Client: What surface does this minibinder cover on its target, the DNA translocase FtsK from Francisella tularensis?

The target sequence: KQTVIPQAQIDETSSLLEKTLNDFNINAKVVAAYPGPLITRYEIDLARGTKVSKLTNISQDLARALSTTAVRVVEVIPGKPYVGLELPNP

The starting binder, 92 residues long: SEEDRKLIEIAYEYILEVDPEALKEAIKKVKKNKNALRFLIKQFVDLGKVLGPEIKGPEEMLKIALKYAKKIGDKKHIKQAKKLIKELEEAQ

Computed backbone of the complex, before any changes:
């Protein structure tokens, strides 16, 4: 398995994700990041009571804020209480 | 079911690699469980949407996903995979 994204960049993107979600009134924390060869998966802990549909509804705005073509929302991460955001690697 | 959940968790681990050999391996682990296979097909089709037509790599993955979507009668993902493959071919 080959990783092309440095950890510092992952940390930067995680902070930008949290800030951007907060700008859309979504209280969330990035609890893990898993870089793959073409995409990176960020695991997100949403504040209690937050509907995942709110995240899906702003996916294009998130892509724009993150300077990427699209983001993929994973509504339920199997086996975990988190949602996922998958971003294409730069 | 518990078996379904475990197989879906395994399939989720293989999705990150976005690689035809990884897809074939994940299919081997889930191929007898229609729900887990449907989950895996969905993940690969969805990743094709995110990666877009300018990035190589997803075309073979999408063709494999289409093959198995047809085998299980997953009409939604058959339609989506065909569209994405056409878009990739047109971009190249």
């Amino acid at each position: 398995k080959q990783t092309v994204i440095p950890q510092a960049q992952i940390d930067e993107t995680s902070s930008l994700l949290e800030k951007t979600l907060n700008d859309f009134n979504i209280n969330a924390k990035v609890v893990a990041a898993y870089p793959g060869p073409l995409i990176t998966r960020y695991e997100i802990d949403l504040a209690r009571g937050t509907k995942v549909s709110k995240l899906t509804n702003i996916s294009q705005d998130l892509a724009r804020a993150l300077s990427t073509t699209a983001v993929r929302v994973v509504e339920v991460i199997p086996g975990k209480p988190y949602v996922g955001l998958e971003l294409p690697n730069p | 079911s518990e078996e379904d959940r475990k197989l879906i968790e395994i399939a989720y681990e293989y999705i990150l690699e976005v690689d035809p050999e990884a897809l074939k391996e994940a299919i081997k682990k889930v191929k007898k469980n229609k729900n887990a296979l449907r989950f895996l097909i969905k993940q690969f089709v969805d990743l094709g949407k995110v990666l877009g037509p300018e990035i190589k790599g997803p075309e073979e993955m999408l063709k494999i996903a289409l093959k198995y979507a047809k085998k299980i009668g997953d009409k939604k993902h058959i339609k989506q995979a065909k569209k994405l493959i056409k878009e990739l071919e047109e971009a190249q």

Consultant: It covers a patch of strands and their neighbouring loops. The target's strands present Y34, I39, V74 and P88 among the charged R41, E43, R72 and E86, while its loops contribute L38, A70, I77 and P78. The binder meets them mainly with helices 1 and 3. All structures and outcomes here are computed, with no experimental measurement behind them.

Client: Binder L51, in helix 3, rests against target I39. What does L51F do?

Consultant: Predicted binding is much stronger. The phenylalanine keeps I39 and also reaches target A70, R72, E86 and P88, although binder V18, L47 and V50 lose some packing. The broad ring probably covers surface that leucine cannot span. This design becomes the parent, the best so far and the basis for comparison.

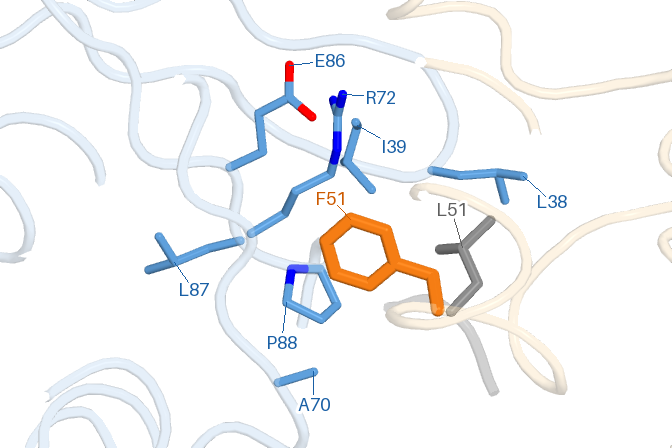
L51F, with the old side chain in gray, the new one in orange, and target residues including I39, A70, R72, E86 and P88 in blue. Here and below, any dashes link polar atoms that lie close in one sampled model; a bond that most other predictions lack is treated as absent in the text.

Client: In the same helix, Q43 hydrogen-bonds to target R72. How does Q43Y fare?

Consultant: It makes predicted binding far weaker, and the binder cannot be placed reliably on the target. Tyrosine may be too bulky or rigid to reproduce glutamine's hydrogen bond. The parent keeps Q43.

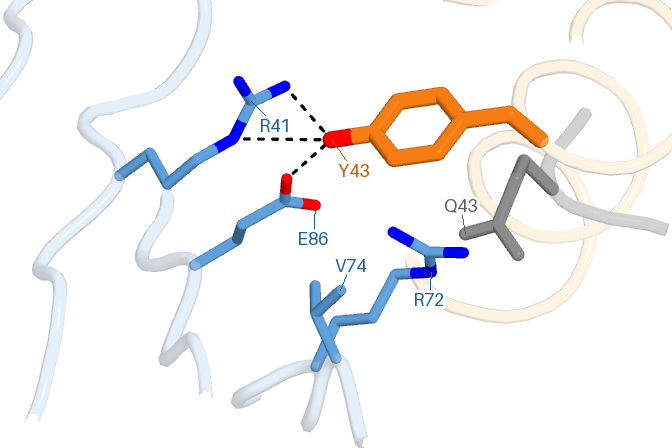
Q43Y beside target R41, R72, V74 and E86.

Client: What about L16E? That helix 1 leucine lies against target Y34, I39 and R41.

Consultant: Binding is predicted to be much weaker, so leucine stays. The glutamate keeps Y34 and forms a salt bridge with target K80, but leaves I39 and R41 and sits near the target's negative E43. Binder Y12 also loses its backbone hydrogen bond to R41. Lost nonpolar packing and charge repulsion likely outweigh the salt bridge and the contacts gained elsewhere.

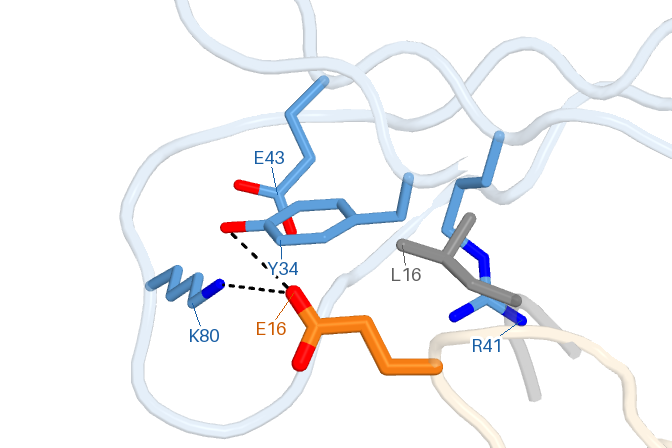
L16E near target Y34, R41, E43 and K80, with the old binder laid onto the new pose.

Client: Binder E9, also in helix 1, contacts target P78. What happens with E9M?

Consultant: Predicted binding is essentially unchanged. Methionine only grazes P78, so its nonpolar chain seems to find little to cover. The substitution is not carried forward.

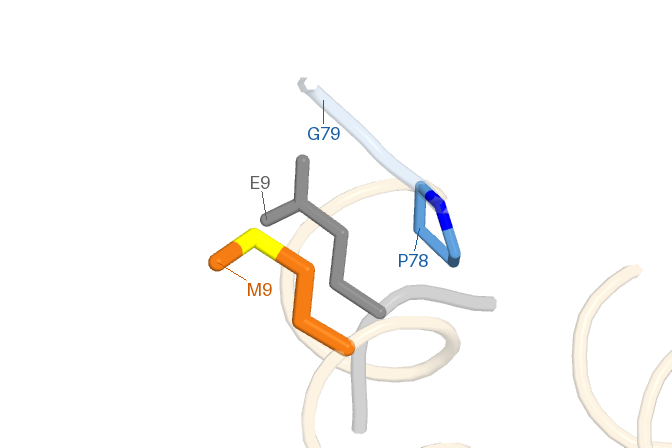
E9M next to target P78 and G79.

Client: And E9A, shortening that same side chain beside P78?

Consultant: Again the predicted binding is about level with the parent, which keeps E9. Alanine hardly reaches P78. Together with the methionine result, this suggests that the glutamate's contact contributes little.

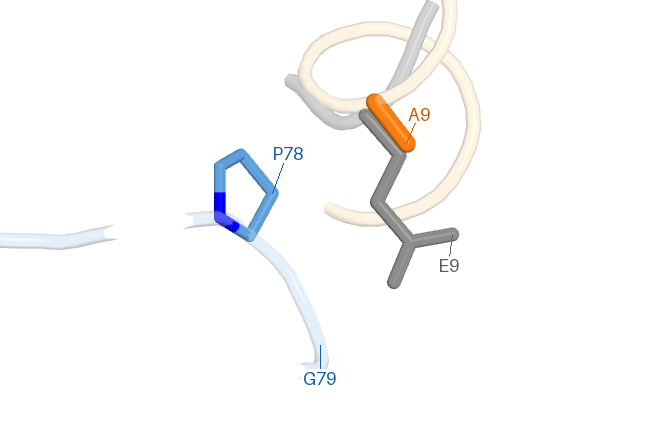
E9A next to target P78 and G79.

Client: I55 sits in a binder loop and just brushes target L38. What does I55F give?

Consultant: Weaker predicted binding. The ring settles against target L38, I39 and P88, and binder V18 regains its contact with L38. These added contacts do not explain the decline, a reminder that touching more surface need not help. I55 stays.

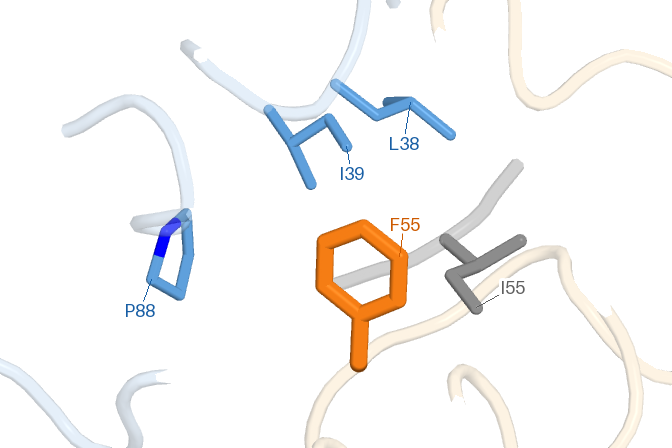
I55F with target L38, I39 and P88, the old binder superimposed on the new pose.

Client: Its loop neighbour K56 also skims target L38. How does K56H compare?

Consultant: There is no appreciable shift in predicted binding. Histidine is just as marginal against L38, so neither side chain appears to do much at the interface. The parent stands.

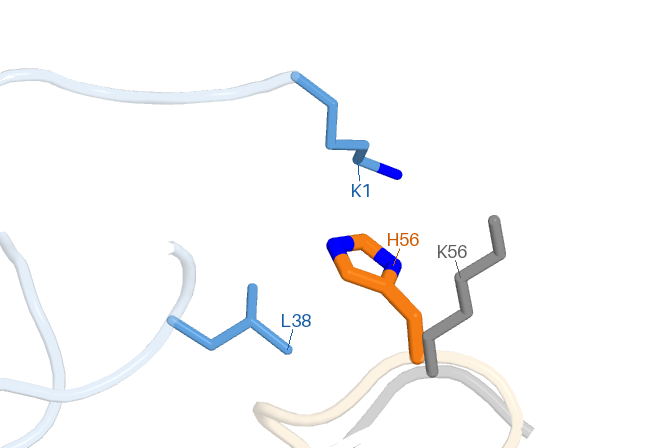
K56H with target K1 and L38.

Client: Back in helix 1, I15 makes only glancing contact with target R41, R72 and E86. What about I15A?

Consultant: Predicted binding becomes stronger. Alanine retains just a faint touch on R41, while binder V18 now lies against target L38. Perhaps removing a branched, nonpolar side chain beside those charged residues lets the surrounding interface settle. The parent is now I15A/L51F.

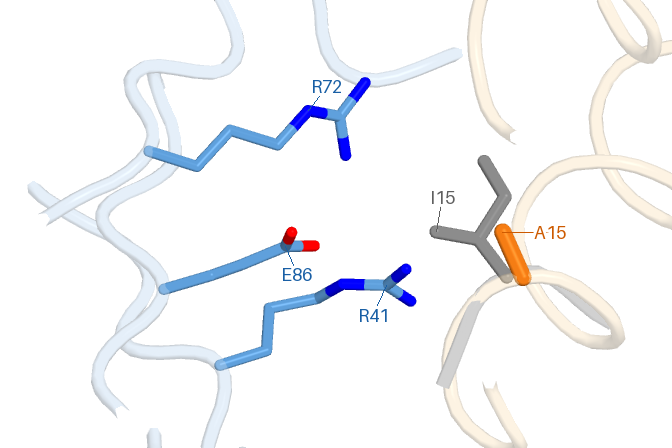
I15A facing target R41, R72 and E86.

Client: In this parent, L16 contacts target Y34, G36, I39 and R41. What follows from L16S?

Consultant: The design has far weaker predicted binding and is set aside. Serine only skims target P37, I39 and R41, and binder D46 loses its packing against target R72. Since both a charged and a small polar replacement fare poorly, this position probably needs nonpolar bulk.

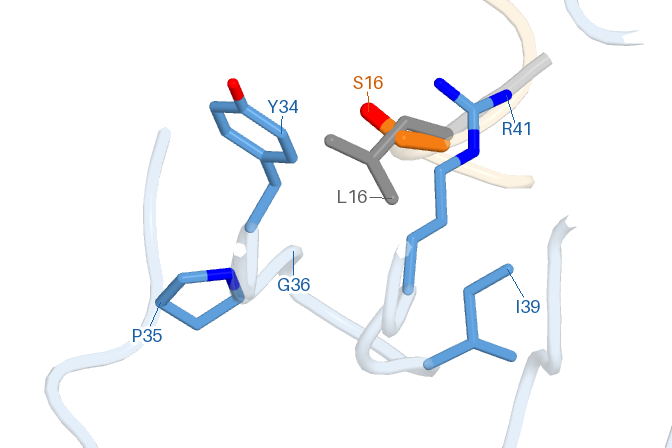
L16S among target Y34, P35, G36, I39 and R41.

Client: Binder F51 spans target I39, A70, R72, E86 and P88. What if F51L restores the leucine?

Consultant: Predicted binding is much weaker. Leucine trades all those contacts for target L38. Binder E17, V18 and E54 lose contacts with target P37, I39 and T69, respectively, and binder K42 comes near the like-charged target R72. In this parent the ring appears to help seat the wider interface, and it is retained.

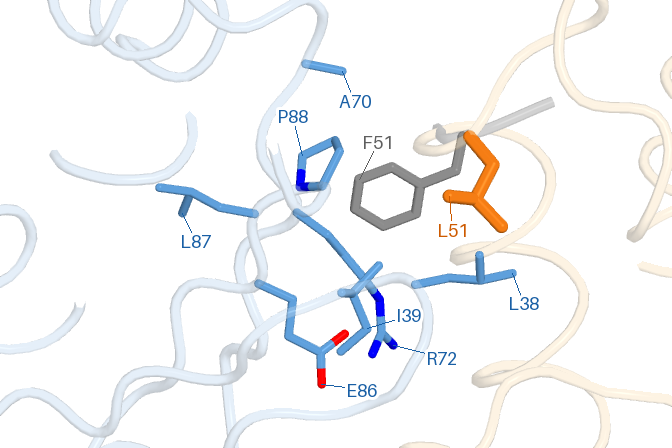
F51L with target L38, I39, A70, R72, E86 and P88.

Client: I8, in helix 1, leans on target P78. How does I8K turn out?

Consultant: It strengthens predicted binding. Lysine still lies against P78, and binder R5 gains contact with target G79. Lysine's carbon chain can plausibly cover the proline while its charged tip stays in water, though the source of the gain is uncertain. I8K/I15A/L51F becomes the parent.

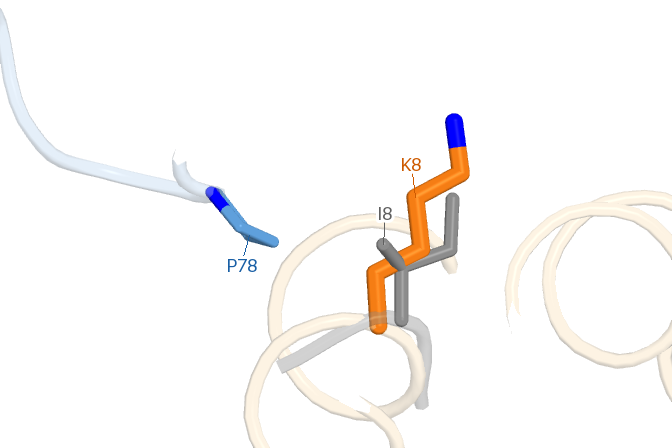
I8K beside target P78.

Client: Binder D19 is in a loop, with no consistent target contact. What does D19S do?

Consultant: Predicted binding stays about where it is. Serine makes no lasting contact either, so the lost charge seems unimportant to the interface. The parent keeps D19.

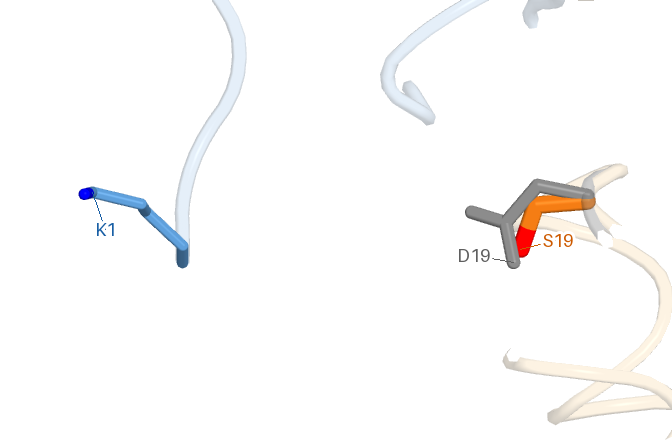
D19S with target K1.

Client: And K63N? That lysine is in helix 4 and has no regular partner on the target.

Consultant: The two designs are predicted to bind about equally well. Asparagine also stays clear of the target, which likely accounts for the result. K63 remains.

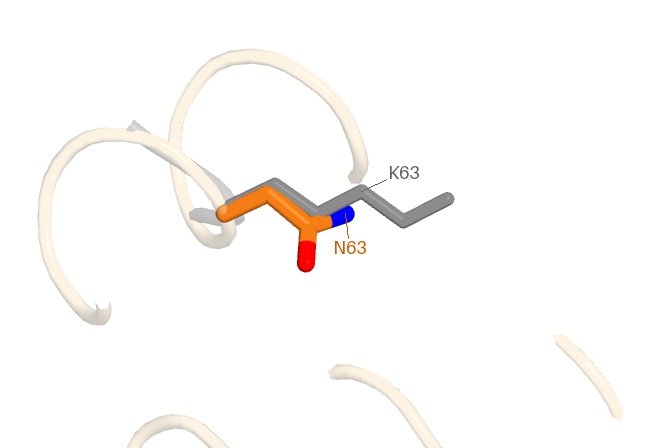
K63N, with no target residue close enough to be drawn.

Client: Y12, in helix 1, hydrogen-bonds to target R41, including through a backbone bond, and lies against R41, V74, I77 and P78. What is the result of Y12R?

Consultant: Much weaker predicted binding, with no trustworthy bound arrangement. Arginine removes the aromatic ring and would bring a positive charge close to target R41. Either change could be responsible, and this design cannot separate them. The tyrosine is kept.

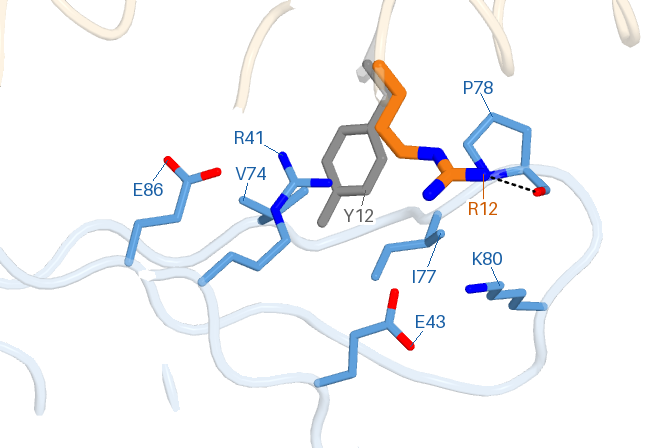
Y12R among target residues including R41, V74, I77 and P78.

Client: With K8 in the parent, F51 still contacts target I39, A70, R72, E86 and P88. What does F51L do here?

Consultant: This time predicted binding is roughly unchanged. Leucine touches target L38 and I39, and binder L47 picks up target I39 and E86. Binder L16, E17 and V18 lose some contacts, and binder K42 again approaches target R72. The packing by L47 and L51 may compensate for the ring, but the contacts do not show why that would depend on K8. The parent keeps F51, whose advantage appears to vary with the surrounding sequence.

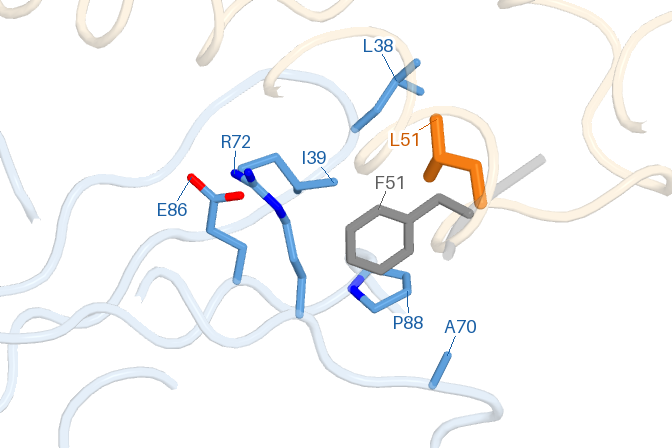
F51L with target L38, I39, A70, R72, E86 and P88 around it.

Client: F39, in helix 3, sits against target P78. What about F39N?

Consultant: Predicted binding weakens sharply, and no dependable placement emerges. A small polar amide probably cannot replace an aromatic ring against proline. The ring might also support the binder's own fold. F39 is retained.

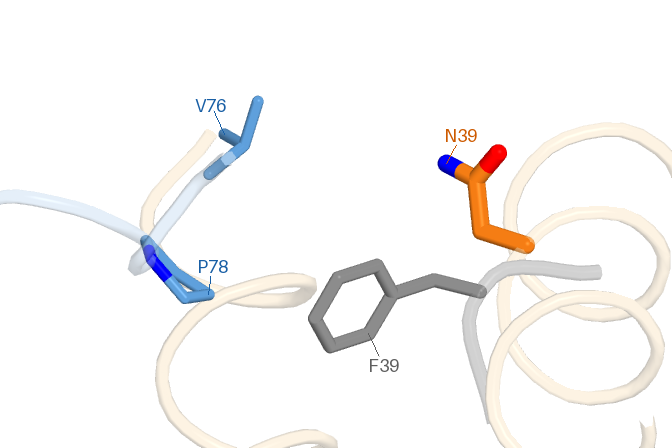
F39N near target V76 and P78, with the variant laid onto the parent's pose.

Client: Which design is best overall?

Consultant: I8K/I15A/L51F, whose interface is modelled with confidence and whose predicted binding is much stronger than the starting binder's.

Its sequence: SEEDRKLKEIAYEYALEVDPEALKEAIKKVKKNKNALRFLIKQFVDLGKVFGPEIKGPEEMLKIALKYAKKIGDKKHIKQAKKLIKELEEAQ

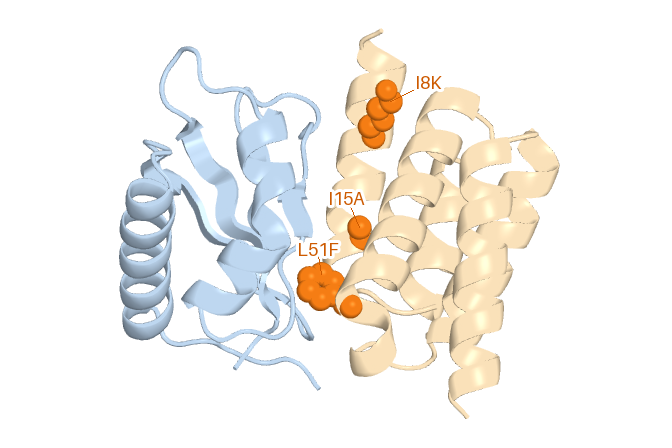
The whole final complex, with the target in pale blue, the binder in pale orange and the I8K/I15A/L51F side chains as orange spheres.

Client: So what does this target want from a binder?

Consultant: The predictions favor aromatic and nonpolar side chains at a few binder positions: tyrosine at 12, bonding to target R41 and covering V74, I77 and P78; leucine at 16, against target Y34 and I39; and phenylalanine at 39, on target P78. Phenylalanine at 51, reaching from target I39 to P88, is the more dependable choice, although leucine matches it in one background. Target R72 is met by a hydrogen bond from glutamine at 43 and a salt bridge from D46, the latter untested by substitution.

Around that core, they favor alanine over isoleucine at binder position 15 and lysine over isoleucine at 8, while 9, 19, 56 and 63 are indifferent to the replacements tried. They argue against acidic or small polar residues at 16, arginine at 12, asparagine at 39, and aromatic bulk at 43 or 55, even where it adds contacts.